We begin with a 65-residue minibinder and its target, an acyl carrier protein from a Deltaproteobacteria bacterium. Every structure and binding effect here is computed, and none is measured in the laboratory.

The target: MAEDVLEPRLRRIVADLLGVSPEELTPQVSLTDDLAADSLDLIELALAIETHLGIAIPERAVEKIRTYGDLVQAALAHAEPGEAPRQPAPAPVVSSRVVRAGGDPALPLVQRSGTLTPYVVQNITDDALWAGRGASLEVTVQATANEAAVALVMDQFAWLGERGVKVSIRRDADSPPPSPPA

The starting design: GFPYMPPLYMENEKGDEASLRVNKDGTLEFSLYKDGKLRVFILPLTDKDTNLPEKRYRIAEKALQ

Here is the predicted structure of the unmutated complex.
């Protein structure tokens, strides 16, 4: 999509969401510093752009947007057919095992399984935090999950390392490697 | 520092889910489950984020309508 078609649509979305007049949206205007956008506003803008224009700005690219011009360029970079840099994977099925510090790995404190939704993420996180510092959390992702799904799982739980939880993520191996033929 | 706080959580009758939390490392995490897919935005908090508790419902409510 050419800039002369995309930019007027972006301008309307941004002006409406931030409550500013379209004339305030020069390329150099800072969304955060000049227009007082906060982190929630930037997420809301990304979602609105996807909803109204069909343009999926990757979640990690949203972090780098500072000015209205940055937003226009990010939208242009992801408006064209081709590989979006990151598309959400279907939410994978996961299972979790939590073992207290010094606990027997054969006797986990808690096990769960389910589709990786915010609810399941919350429950697994709560399990790990209840087990406390020094606990281990092992999350096993369904064997059919692609790399994007595994990365998504890692993004949910790796931060627990800052709370003293040993996090490991692995893909479920439905079968051992085949034995070599005799 | 703050202890772990439960995230703000919303869901609708279609099974869509959203959550918002502030992580201990100073990041904002917004998670959206819709159409079988999970999206997660992770942004550093800024000076402009001073009223996050009062704003936490806005995005989740819109995403679930």
């Amino acid at each position: 999509m050419a800039e002369d078609v995309l930019e007027p649509r972006l301008r309307r979305i941004v002006a409406d969401l931030l409550g500013v007049s379209p004339e305030e949206l020069t390329p150099q205007v800072s969304l955060t510093d000049d227009l007082a956008a906060d982190s929630l506003d930037l997420i809301e803008l990304a979602l609105a752009i996807e909803t109204h224009l069909g343009i999926a700005i990757p979640e990690r690219a949203v972090e780098k947007i500072r000015t209205y011009g940055d937003l226009v360029q990010a939208a242009l970079a992801h408006a064209e057919p081709g590989e979006a840099p990151r598309q959400p994977a279907p939410a994978p099925v996961v299972s979790s095992r939590v073992v207290r510090a010094g606990g027997d790995p054969a006797l986990p404190l808690v096990q769960r399984s389910g589709t990786l939704t915010p609810y399941v993420v919350q429950n697994i996180t709560d399990d790990a935090l209840w087990a406390g510092r020094g606990a281990s959390l092992e999350v096993t992702v369904q064997a059919t999950a692609n790399e994007a799904a595994v990365a998504l799982v890692m993004d949910q739980f790796a931060w627990l390392g800052e709370r003293g939880v040993k996090v490991s993520i692995r893909r479920d191996a439905d079968s051992p490697p085949p034995s070599p033929p005799a | 520092g703050f202890p772990y706080m439960p995230p703000l959580y919303m869901e609708n009758e279609k099974g869509d889910e959203a959550s918002l939390r502030v992580n201990k490392d100073g990041t904002l995490e917004f998670s959206l489950y819709k159409d079988g897919k999970l999206r997660v935005f992770i942004l550093p908090l800024t000076d402009k984020d001073t009223n996050l508790p009062e704003k936490r419902y806005r995005i989740a409510e819109k995403a679930l309508q």

The binder rests a four-stranded sheet and a helix against two main areas of the target. One is a hydrophobic patch at L40, I43 and L47, bordered by acidic residues. The other surrounds P118, beside the target's P88–A91 loop. At each step we mutate the best design so far, the parent sequence, and compare the result with it.

## Step 1: S31→D

Our calculations indicate that S31→D strongly disfavors complex formation. Binder S31, on the third strand, lies against target P118, while the variant cannot be placed reliably. A carboxylate is probably costly to strip of water beside that nonpolar ring. We keep serine.

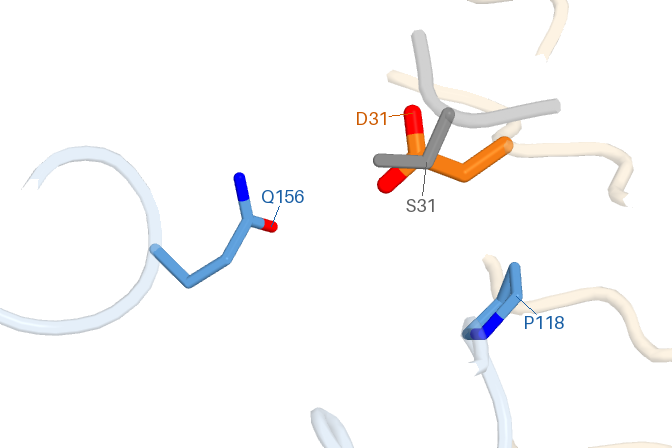
S31→D overlaid on the parent pose near target P118 and Q156, with the old side chain gray, the new one orange and target residues blue. These views use one predicted model apiece and draw its polar contacts as dashes; the text goes by what most predictions agree on, which may be fewer bonds.

## Step 2: L45→Y and R58→N

For L45→Y with R58→N, predicted affinity shows a steep decline from the parent sequence. Binder loop residue L45 only grazes target S39, whereas R58, on the helix, forms salt bridges with target D41 and E44. The variant has no dependable pose. Losing the positive charge is a plausible cause, though the larger tyrosine may contribute.

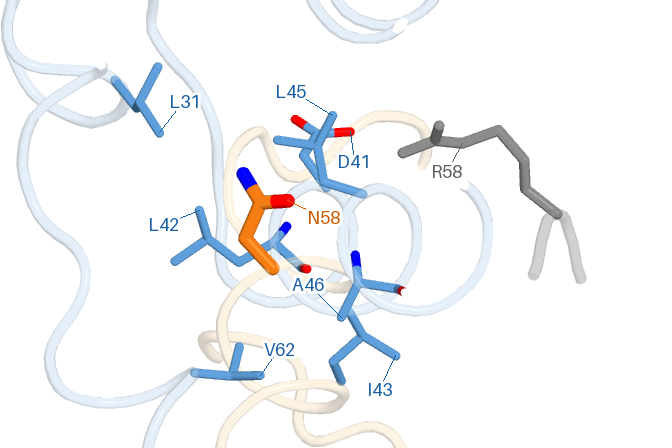
R58→N overlaid on the parent pose, with target residues including D41, L42 and I43.

## Step 3: L38→A and I42→M

Following L38→A and I42→M, modelled binding is greatly reduced. On the binder's fourth strand, L38 nestles among target L116, P118 and L152, while I42 just brushes target E63. No convincing complex emerges for the variant. Alanine may leave that hydrophobic space unfilled, but we cannot separate the two mutations.

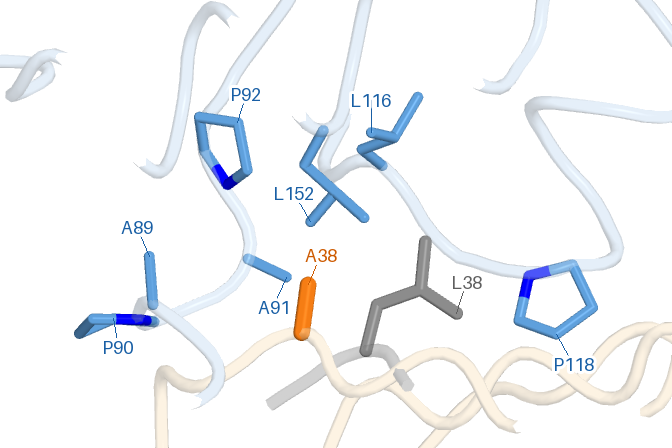
L38→A overlaid on the parent pose near target L116, P118 and L152.

## Step 4: F41→K and D49→N

With F41→K and D49→N, the binder is expected to bind far less readily. Its fourth-strand F41 covers target I43, L47, E59 and V62. Its loop residue D49 hydrogen-bonds to target S39, close to the like charge of target D38. The variant's placement is uncertain. Asparagine could ease that repulsion, so lysine on a largely hydrophobic patch seems the likelier problem.

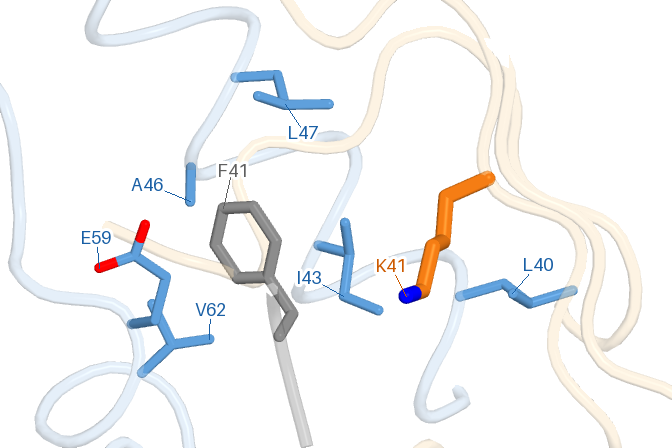
F41→K overlaid on the parent pose near target I43, L47, E59 and V62.

## Step 5: P44→R

Grafting P44→R onto the parent sequence loosens its predicted grip. Binder P44, on the fourth strand, touches target E63 and hydrogen-bonds through its backbone to target S39. Arginine instead meets target L40 and forms salt bridges with D38 and D41. The whole binder shifts, and its Y4 and L20 lose contact with target T125 and L40, respectively. The new salt bridges apparently do not repay that rearrangement.

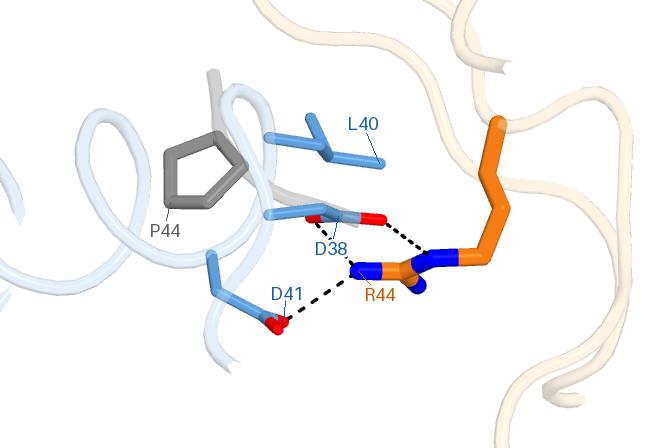
P44→R near target D38, L40 and D41, with the parent overlaid on the variant's pose.

## Step 6: F41→R and L43→M

Our calculations indicate that F41→R with L43→M strongly disfavors the complex. In the parent, both fourth-strand residues lean on target I43 and V62, but the variant yields no trustworthy arrangement. Methionine is a fairly conservative replacement, so suspicion again falls on a charge at binder position 41, although that change is not tested alone.

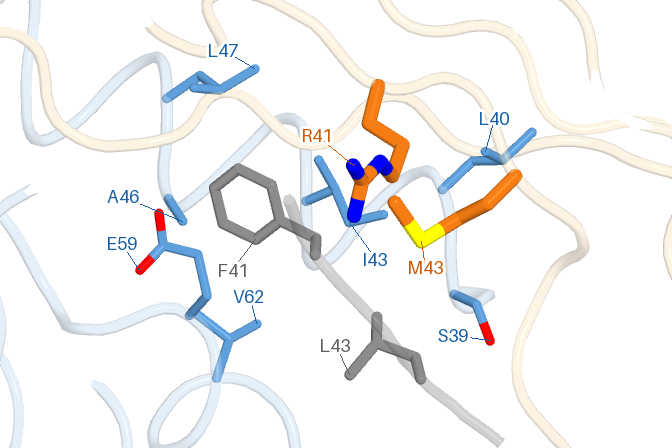
F41→R and L43→M overlaid on the parent pose near target S39, I43, L47 and V62.

## Step 7: Y9→F

For Y9→F, predicted affinity improves over the parent sequence. Either ring, on the binder's first strand, rests against target P118 and Y119. Removing the hydroxyl may make the ring easier to bury. The contacts themselves do not explain the gain: binder K24 moves away from the like-charged target R163, but some packing elsewhere disappears. We carry F9 forward.

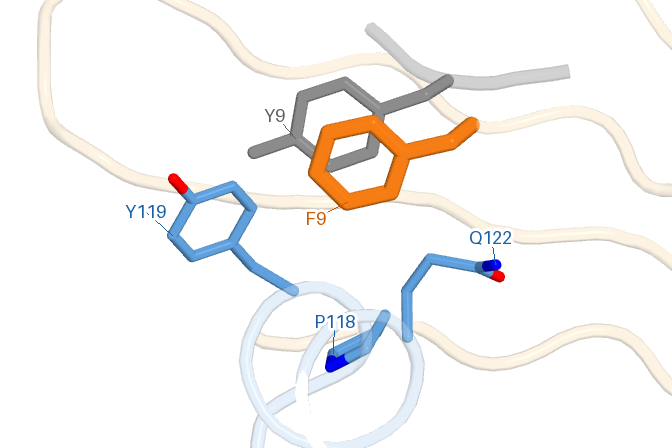
Y9→F beside target P118, Y119 and Q122.

## Step 8: K37→Y and R56→F

Following K37→Y and R56→F, computed binding is enhanced. On the binder's fourth strand, K37 reaches only target P88, whereas tyrosine extends along P88, A89 and P90. Binder helix position 56 hardly meets target L40 with either side chain. Aromatic rings sit well against prolines, which suggests Y37 as the source of the gain without isolating it. Both mutations join F9 in the parent sequence.

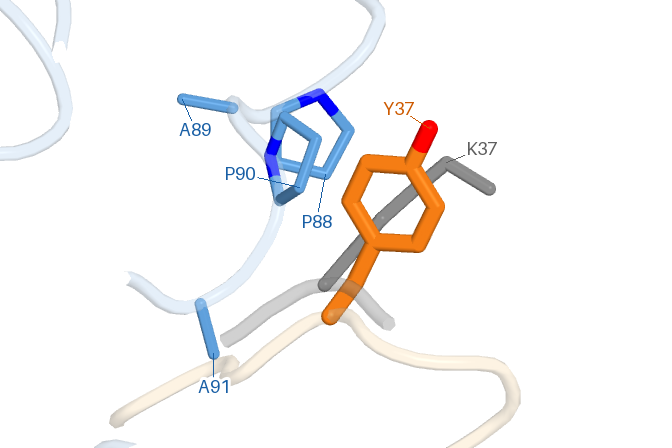
K37→Y beside target P88, A89, P90 and A91.

## Step 9: K24→R and F30→Y

With K24→R and F30→Y, the binder is predicted to bind about as before. Its loop position 24 remains positive near target R163, now touching it. On its third strand, F30 contacts target I43 and L47, while tyrosine retains only I43. Added packing elsewhere may offset that loss. The parent sequence stays.

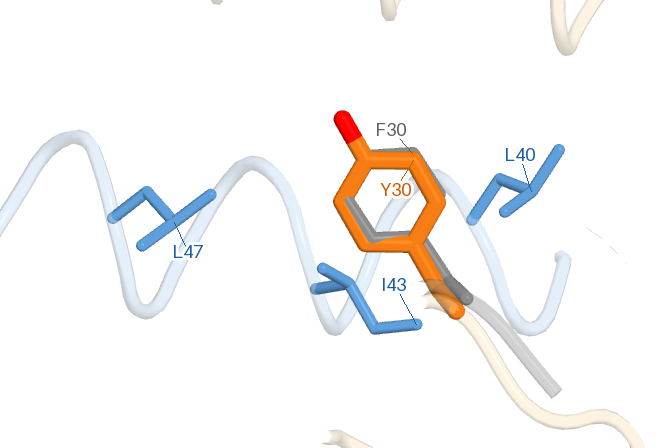
F30→Y near target L40, I43 and L47.

## Step 10: L38→M and K55→R

Grafting L38→M and K55→R onto the parent sequence leaves its modelled grip essentially unchanged. Methionine keeps target P118 and L152 and trades L116 for T117. On the binder's helix, arginine preserves the salt bridges to target D38 and D41 and adds contact with L40. Both retain the original chemical character, which may explain the tie. Neither is adopted.

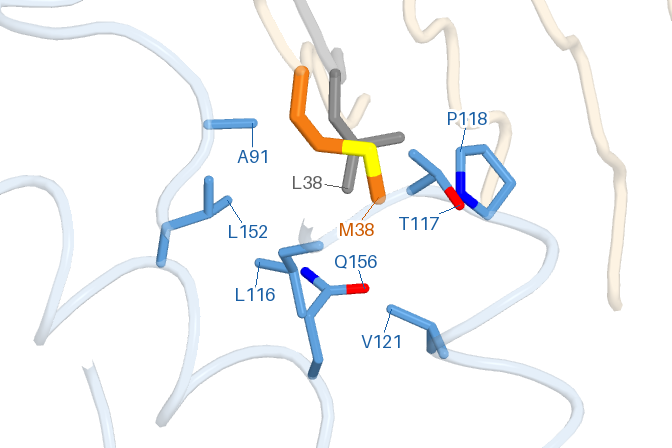
L38→M among target L116, T117, P118 and L152.

## Step 11: Y33→A

Our calculations indicate that Y33→A disfavors complex formation. Binder Y33, on the third strand, spans target A91, T115, T117 and P118, while alanine reaches only P118. The large ring seems useful because it engages two stretches of the target at once.

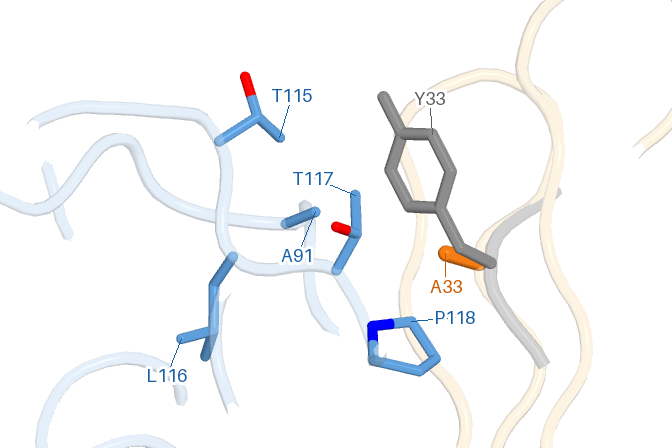
Y33→A near target A91, T115, T117 and P118.

## Step 12: L20→M

For L20→M, predicted affinity shows no real departure from the parent sequence. From the binder's second strand, both side chains touch target L40, so either hydrophobic residue appears adequate. We retain leucine.

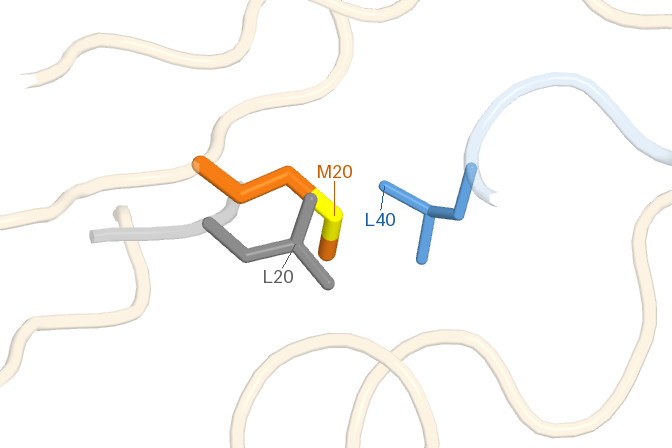
L20→M beside target L40.

## Step 13: L43→E

Following L43→E, computed binding is about the same. Glutamate contacts target S39, L42 and I43, just as leucine does in the current parent. Perhaps its methylene groups supply the packing while its charged tip stays in water. The mutation is not carried forward.

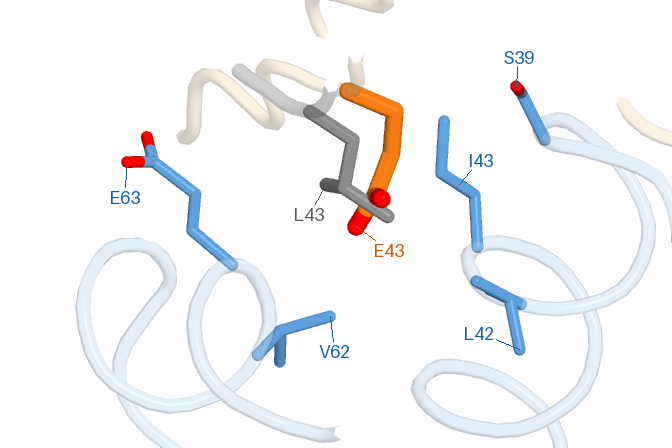
L43→E near target S39, L42 and I43.

## Step 14: E17→Y

With E17→Y, the binder is expected to bind less readily. Its second-strand E17 touches target P118 and hydrogen-bonds to the backbone of Y119. Tyrosine lies against target T117 and P118 but gives up that bond, and binder Y33 and L38 lose their hold on P118. The ring probably crowds its neighbors as well as removing a polar anchor.

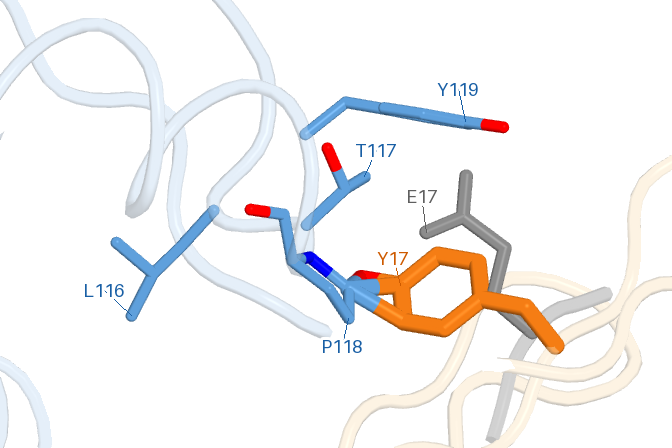
E17→Y beside target T117, P118 and Y119.

## Step 15: F41→V and R58→K

Grafting F41→V and R58→K onto the parent sequence loosens its predicted grip. Valine keeps target I43 but no longer reaches L47, E59 or V62. Lysine loses arginine's salt bridge to target E44 and finds no lasting partner. Shorter reach could matter at either position, and we keep neither mutation.

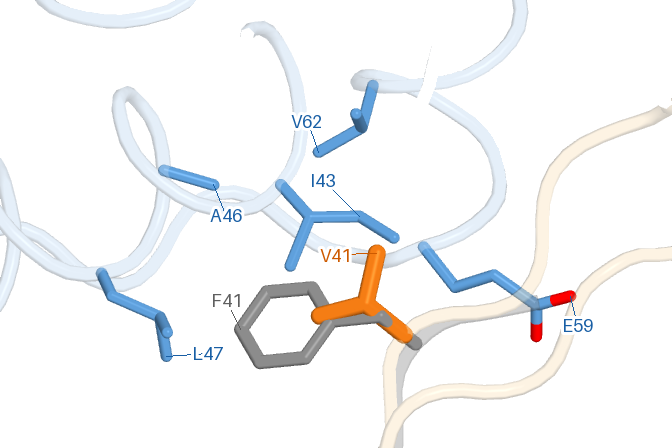
F41→V near target I43, L47, E59 and V62.

## What this target wants

The best design comes from step 8 and carries Y9→F, K37→Y and R56→F. It is predicted to bind far better than the starting design, with a confidently modelled interface.

Its sequence: GFPYMPPLFMENEKGDEASLRVNKDGTLEFSLYKDGYLRVFILPLTDKDTNLPEKFYRIAEKALQ

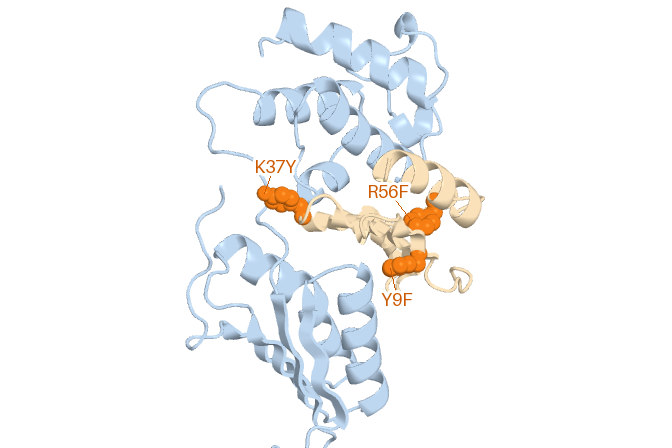
The final complex, with the target pale blue, the binder pale orange and the mutated side chains F9, Y37 and F56 as orange spheres.

Around target P118, the predictions favor a binder with phenylalanine at 9, a large ring at 33, a hydrogen-bonding glutamate at 17 and serine rather than aspartate at 31. Paired mutations suggest, less directly, leucine or methionine at binder position 38 and tyrosine at 37, along the target's proline-rich loop.

At the target's helical patch, paired mutations point to phenylalanine at binder position 41 and arginine at 58, facing the acidic border. The binder has more freedom at 20 and 43, and apparently accepts either lysine or arginine at 55.

The predictions argue against putting charge on the closely packed nonpolar surfaces, shrinking side chains that span several target residues, or replacing binder P44 with arginine, whose salt bridges come with a shifted pose.